# A helical minibinder against a bacterial response regulator

The starting design was a 78-residue minibinder that laid its first and third helices against a response regulator from Albibacillus kandeliae. The target sequence may represent just one domain of that protein.

Target: MQIQRGTEFGEQLYLMRVLHVDDDEFIGELVRMSLVELGGFEVLQCTDGQSAISAVETFRPQVLLLDFNMPGMTGAEVLSAIREKAEFQDTPALFLTAICSDKLTEELAGLKVSKVITKPVDFIKLPEMVKEACKTRS

Starting binder: MSRRERIERDRRQYAEYLRQLLRKLPDLPRDDPRVVELRDRIEAGLASEEFGRREGRRFGIEQYRDFLRIILELRRRQ

Predicted starting complex, target first:
Amino acid sequence: MQIQRGTEFGEQLYLMRVLHVDDDEFIGELVRMSLVELGGFEVLQCTDGQSAISAVETFRPQVLLLDFNMPGMTGAEVLSAIREKAEFQDTPALFLTAICSDKLTEELAGLKVSKVITKPVDFIKLPEMVKEACKTRS
Amino acid sequence: MSRRERIERDRRQYAEYLRQLLRKLPDLPRDDPRVVELRDRIEAGLASEEFGRREGRRFGIEQYRDFLRIILELRRRQ
Repeated sequence: MQIQRGTEFGEQLYLMRVLHVDDDEFIGELVRMSLVELGGFEVLQCTDGQSAISAVETFRPQVLLLDFNMPGMTGAEVLSAIREKAEFQDTPALFLTAICSDKLTEELAGLKVSKVITKPVDFIKLPEMVKEACKTRS
Repeated sequence: MSRRERIERDRRQYAEYLRQLLRKLPDLPRDDPRVVELRDRIEAGLASEEFGRREGRRFGIEQYRDFLRIILELRRRQ
């Protein structure tokens, strides 16, 4: 499917779909600009965990970019819920978080996570980090 | 998280992003008017006593957005 930066030459492989979940809408805008315009990704953004879980089957993301601390649900809970669905069991996940704590480490234990990125985010490097996560899921 | 706690978190984040930008600006063409203007705004923003107000957070994100637009335009190269 060709939505944003796609080309007419069957280059859908350059349009990886990223589901971004973070309650900070301004950070979300910068993530979108980084991933869409610099990285060539298609991005869907949700500001809470339940919205992300509700959207996943329609959007069919190929990689997840999750904040850990969100109202109502942690990013770990969101990841677990998404991966209960068979088609998303192996979907790569990166965490983009302000806090790297023992609680985050414990909640992520037993979950396959490609990378944890501490804010402040380097939005120039973010597309490469996401691309690397997609390559290492094999 | 309370409204005041969110404002303080944002204030710290905005300052860190502005400092990140100042570290990256020397990699861009120093004579480009957009780069000069962006540097001047970031330095003025960090020096302002209004730093950390709600408008300061929006200011920080706007400078980062402008920075990314400069990067995109330079990569296109005509």

The binder's helix 1 rested mainly on the target's loop from Pro120 to Phe123. Helix 3 ran along a helical surface bearing the target's Phe26, Leu30, Met33 and Leu38, and also reached its Phe123 and Ile124. All structures and binding effects described here were predicted by computer, and none was measured in the laboratory.

## Position 61 and its surroundings

The first mutant had valine in place of Gln13, which only grazed the target's Asp24, and valine in place of Ile61, which lay against the target's Phe26 and Leu30. The pair was expected to enhance affinity, and this mutant became the current lead. Val61 kept both partners, while Val13 reached the target's Lys119. Smaller side chains may have let the helices settle more closely, though neither edit could be credited alone.

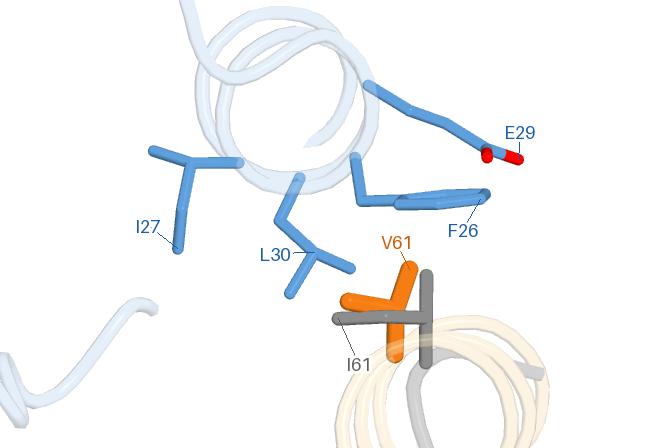
Valine in place of Ile61 beside the target's Phe26, Ile27, Glu29 and Leu30, with the old side chain gray, the new one orange and target residues blue. Throughout, dashed lines are the polar contacts of just the one model drawn; some don't hold up in repeat predictions, and the text doesn't count them.

Next came aspartate in place of Arg34, a helix 2 residue with no lasting target contact, and isoleucine in place of Val61, the neighbor of the target's Phe26 and Leu30. This mutant was far inferior by the score. The binder shifted, Ile61 traded Leu30 for the target's Glu29, and the binder's Asp10 approached the target's Asp24. Repulsion between those acids may have contributed.

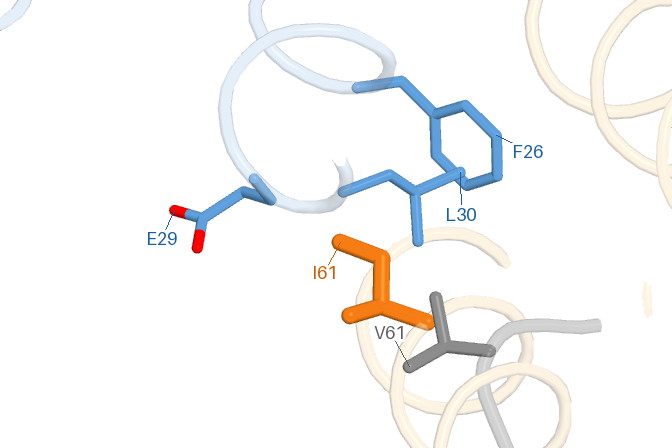
Isoleucine in place of Val61 near the target's Phe26, Glu29 and Leu30, with the old binder overlaid on the new pose.

Isoleucine in place of Val61, again at the Phe26 and Leu30 contact, was then paired with asparagine in place of Ser48, a loop residue without a regular target partner. By the model, binding became much less likely. The same contact swap and acid pairing appeared. This cast suspicion on isoleucine in this setting, although the accompanying edits could have disturbed the binder's fold.

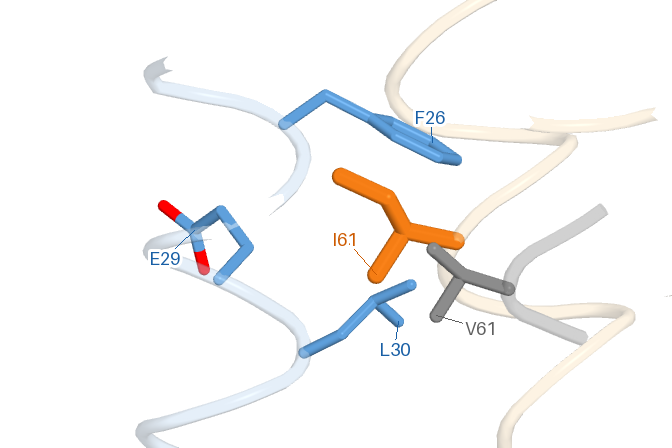
Isoleucine in place of Val61, with the old binder superposed on the new pose and the target's Phe26, Glu29 and Leu30 drawn.

## The hydrophobic center and the target's loop

Another mutant carried tryptophan in place of Tyr64 and phenylalanine in place of Leu68. The tyrosine had touched the target's Leu30 and Phe123, hydrogen bonding to the latter's backbone, and the leucine had touched its Met33 and Phe123. A large reduction in affinity was expected. Trp64 lost the hydrogen bond, and Phe68 left Phe123 for the target's Ser34 and Leu38. Two enlarged side chains may have crowded the center.

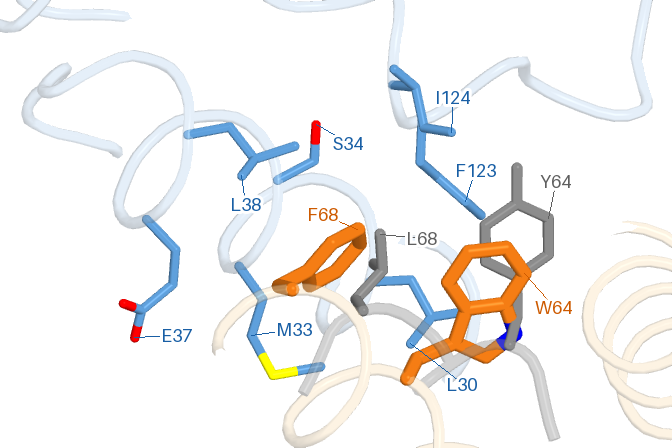
Tryptophan in place of Tyr64 and phenylalanine in place of Leu68, among target residues including Leu30, Met33, Leu38 and Phe123.

The binder's Tyr17 contacted the target's Ile27, Pro120, Val121 and Phe123, with a hydrogen bond to the Val121 backbone, while its Leu72 met the target's Glu37 and Leu38. With isoleucine in place of Tyr17 and histidine in place of Leu72, the design was inferior by the score. Ile17 touched only the target's Leu30 and Pro120. His72 bonded to the Glu37 backbone but lost Leu38. Reduced hydrophobic coverage probably outweighed the new bond.

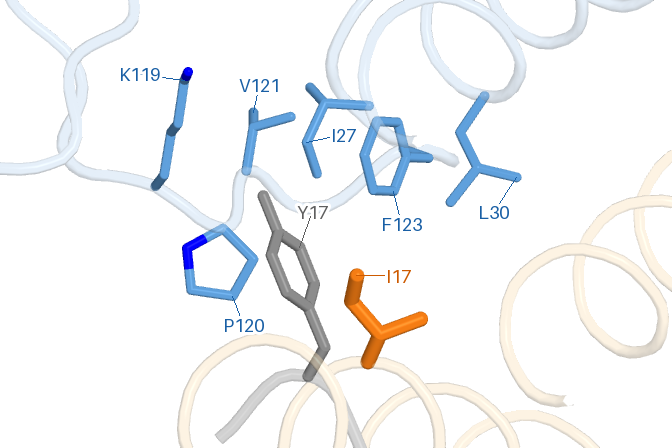
Isoleucine in place of Tyr17 beside the target's Ile27, Leu30, Pro120, Val121 and Phe123.

Serine in place of Val13, which touched the target's Lys119, came with methionine in place of Leu68, which touched its Met33 and Phe123. Expected affinity was essentially unchanged, and the current lead was kept. Ser13 made no consistent contact, whereas flexible Met68 added the target's Ser34, Leu38 and Ile124. The gain and loss may have cancelled.

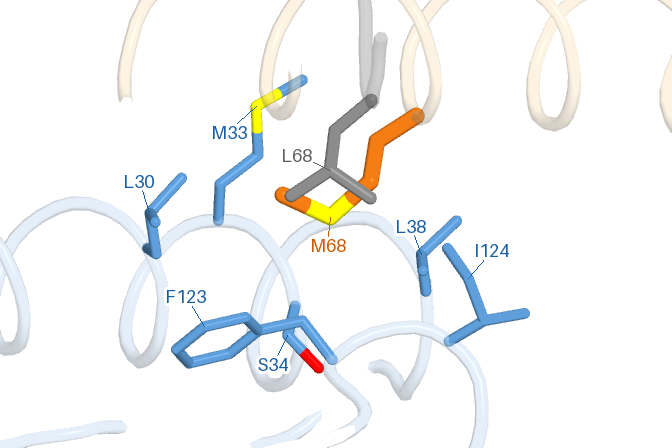
Methionine in place of Leu68 among the target's Met33, Ser34, Leu38, Phe123 and Ile124.

The next edits were glutamate in place of Gln20 and tyrosine in place of Lys24. The glutamine had bonded to the target's Val121 backbone and touched its Asp122, the lysine's salt-bridge partner. This mutant was much less likely to bind, by the model. The pose moved, Glu20 sat near Asp122, and Tyr24 offered that acid a hydrogen bond but no charge. Exchanging attraction for repulsion was a plausible cause.

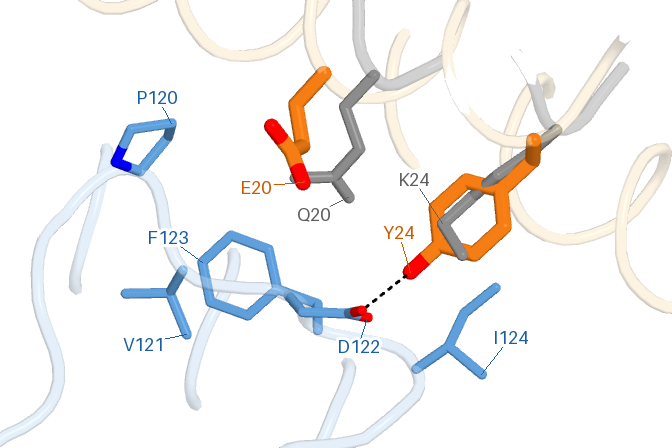
Glutamate in place of Gln20 and tyrosine in place of Lys24, along the target's loop from Pro120 to Ile124.

Leucine in place of Tyr64, the partner of the target's Leu30 and Phe123, was combined with lysine in place of Arg65, which touched its Met33 and formed a salt bridge with its Glu29. The score placed this mutant far below the current lead. In a shifted pose, Leu64 kept only Leu30 and Lys65 only Met33. The lost link to Phe123, the lost salt bridge, or both could have been responsible.

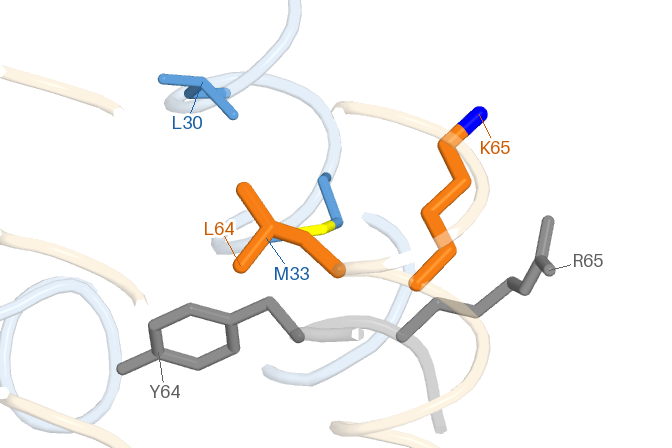
Leucine in place of Tyr64 and lysine in place of Arg65 near the target's Leu30 and Met33, with the old binder overlaid on the new pose.

A further mutant put valine in place of Tyr64, between the target's Leu30 and Phe123, and lysine in place of Leu72, beside its Glu37 and Leu38. These edits were expected to reduce affinity sharply. Val64 kept both neighbors but could not bond to the Phe123 backbone, and Lys72 lost Leu38. All three replacements of Tyr64 had removed that bond, suggesting it mattered in this pose, although each came with a second edit.

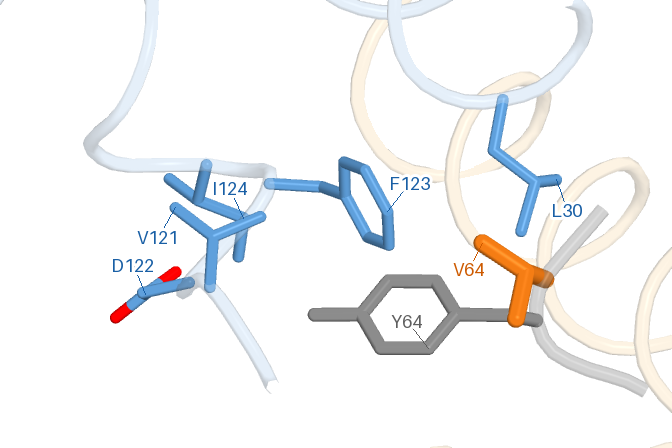
Valine in place of Tyr64 beside the target's Leu30 and its loop from Val121 to Ile124.

## Around the target's Phe26

Alanine in place of Gln20 removed the side chain that met the target's Val121 and Asp122. It came with alanine in place of Gly60, which had no stable target contact. By the model, this mutant was more likely to bind, and it became the current lead. The binder repositioned, with Ala20 on the target's Pro120 and Ala60 on its Phe26. The binder's Val13, Tyr14 and Tyr17 also gathered on that ring. Better burial of Phe26 and alanine's preference for helices may both have helped, but the edits were not separated.

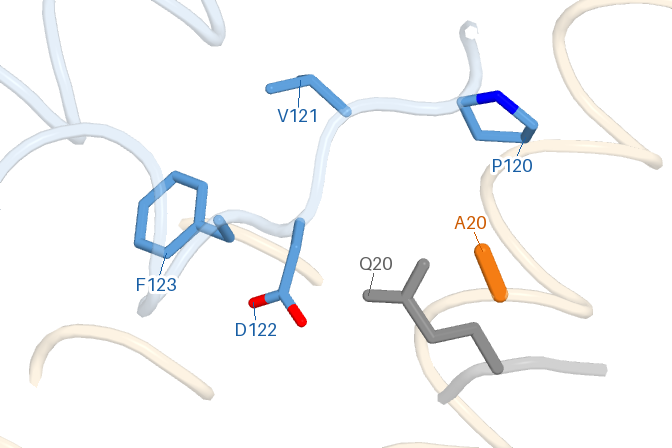
Alanine in place of Gln20 beside the target's Pro120, Val121, Asp122 and Phe123.

Valine in place of Ala60 and isoleucine in place of Val61 enlarged two residues that touched the target's Phe26, with Val61 also touching its Glu29. The score was about level, so the current lead stayed. Both kept their contacts, and Ile61 added the target's Leu30 and Met33. Isoleucine was tolerated here, so its effect apparently depended on the pose and neighboring residues.

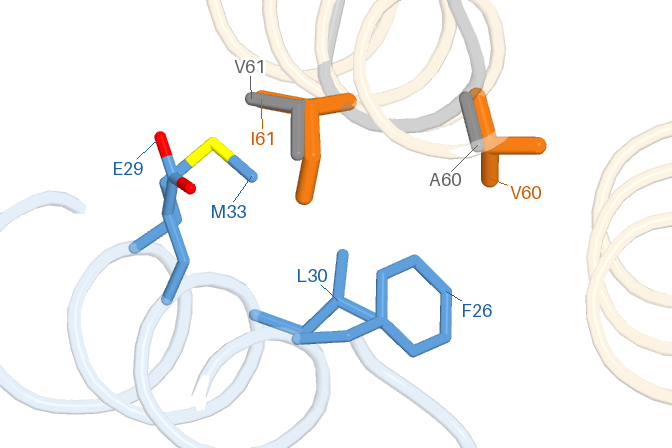
Valine in place of Ala60 and isoleucine in place of Val61, facing the target's Phe26, Glu29, Leu30 and Met33.

The following mutant had asparagine in place of Tyr14, which lay on the target's Phe26, and valine in place of Leu68, which now spanned its Met33, Glu37, Leu38 and Phe123. Affinity was expected to fall. Asn14 no longer held on to the target, and Val68 retained only Met33 and Leu38. The shorter side chains probably left both hydrophobic patches less covered.

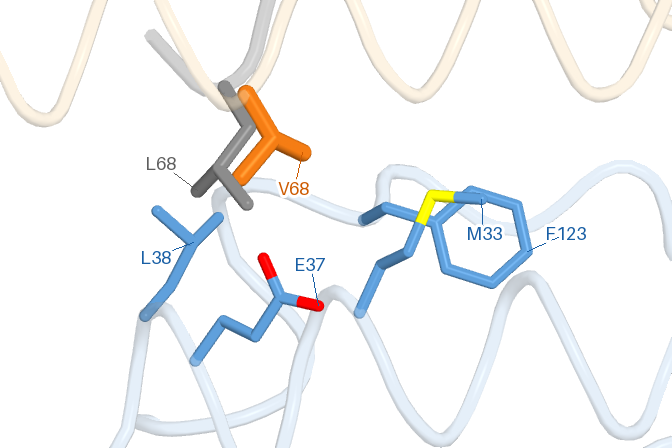
Valine in place of Leu68 among the target's Met33, Glu37, Leu38 and Phe123.

Tyrosine in place of Ala60, on the target's Phe26, was tried with asparagine in place of Val61, on its Phe26 and Glu29. The result was inferior by the score. Asn61 touched the target's Phe26 and Leu30, but Tyr60 merely brushed its Pro120. As the pose changed, the binder's Val13, Tyr14 and Tyr17 all left Phe26, suggesting that a bulky ring or a polar neighbor disrupted the cluster.

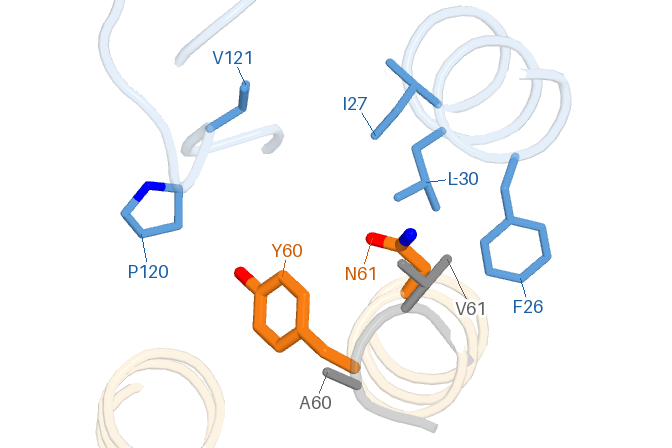
Tyrosine in place of Ala60 and asparagine in place of Val61 near the target's Phe26, Leu30 and Pro120, with the old binder superposed on the new pose.

## Along helix 3

The binder's Arg65 touched the target's Met33 and now formed a salt bridge with its Glu37, while the binder's Arg75 rested on the target's Leu38. Glutamine in place of Arg65, together with tryptophan in place of Arg75, made binding far less likely by the model. Both kept their hydrophobic partners, but the salt bridge vanished, and the binder's Phe67 and Leu68 lost the target's Phe123. Lost charge pairing and loosened central packing may have shared the blame.

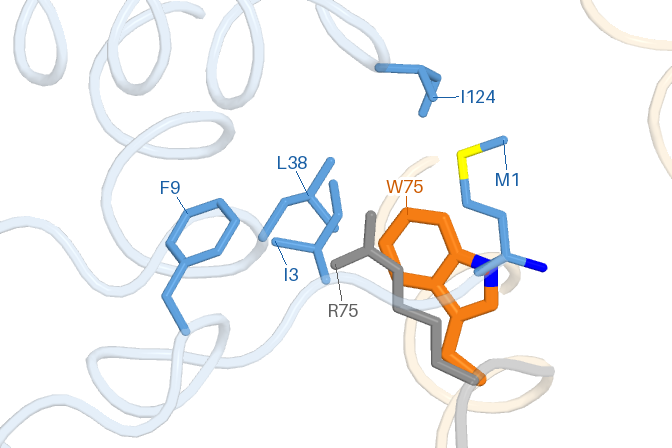
Tryptophan in place of Arg75 near the target's Met1, Ile3, Phe9, Leu38 and Ile124.

Then came tyrosine in place of Arg57, which touched the target's Phe26 and formed salt bridges with its Glu25 and Glu29, plus glutamine in place of Arg76, which had no persistent contact. The expected loss of affinity was large. In an altered pose, Tyr57 still touched Glu25 and Phe26 and hydrogen bonded to Glu29. A neutral side chain was probably a poor substitute beside two acids.

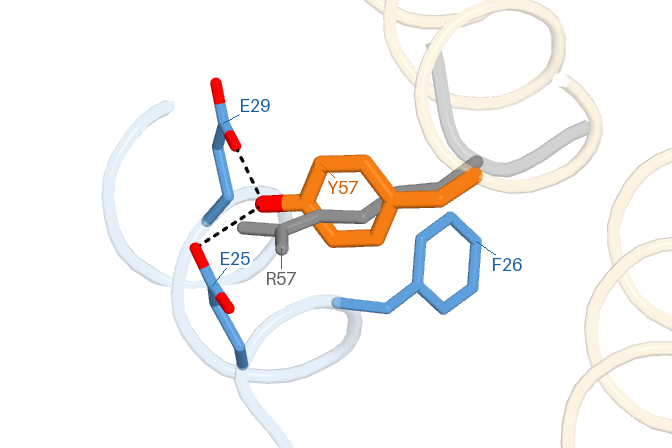
Tyrosine in place of Arg57 beside the target's Glu25, Phe26 and Glu29.

Histidine in place of Val61, next to the target's Phe26 and Glu29, was paired with methionine in place of Phe67, which lay on its Phe123 and Ile124. By the score, this mutant was greatly inferior. His61 added the target's Leu30, but Met67 lost Phe123, and the binder's Arg65 lost its salt bridge to the target's Glu37. A polar ring on a hydrophobic patch or the missing aromatic contact could have explained the drop.

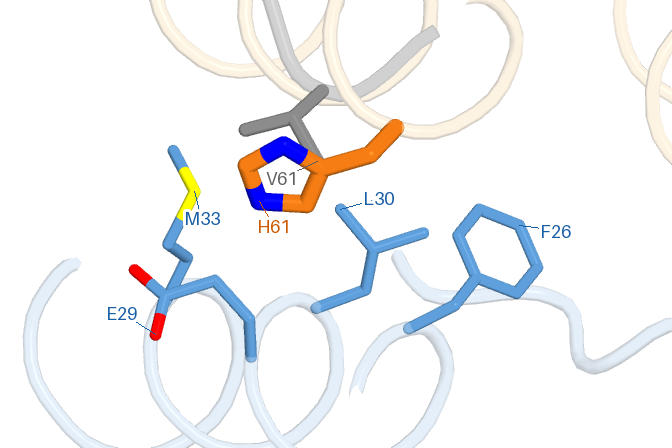
Histidine in place of Val61 facing the target's Phe26, Glu29, Leu30 and Met33.

## What this target wants from a binder

The best design carried valine in place of both Gln13 and Ile61, and alanine in place of both Gln20 and Gly60. It was far superior to the start by the score, and its interface was predicted with confidence.

Final binder: MSRRERIERDRRVYAEYLRALLRKLPDLPRDDPRVVELRDRIEAGLASEEFGRREGRRFAVEQYRDFLRIILELRRRQ

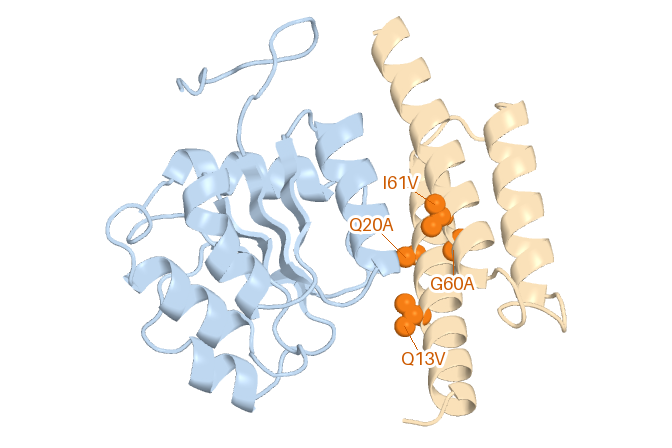
The whole final complex, with the target pale blue, the binder pale orange and side chains that differ from the start as orange spheres.

Because edits came in pairs, preferences at single positions remained inferences. The predictions favored enclosing the target's Phe26 with the binder's Val13, Tyr14 and Tyr17 and compact nonpolar residues at binder positions 60 and 61. They also favored the binder's Tyr64 and Phe67 against the target's Phe123, leucine or methionine at binder position 68, and alanine at position 20, facing the target's Pro120.

Around this hydrophobic center, the predictions favored positive charges facing the target's acids: the binder's Lys24 at Asp122, Arg57 at Glu25 and Glu29, and Arg65 at Glu37. They disfavored mutants that removed those charges, put an acid near the target's Asp122, replaced the binder's interface aromatics, or introduced rings at binder positions 60, 61 or 68.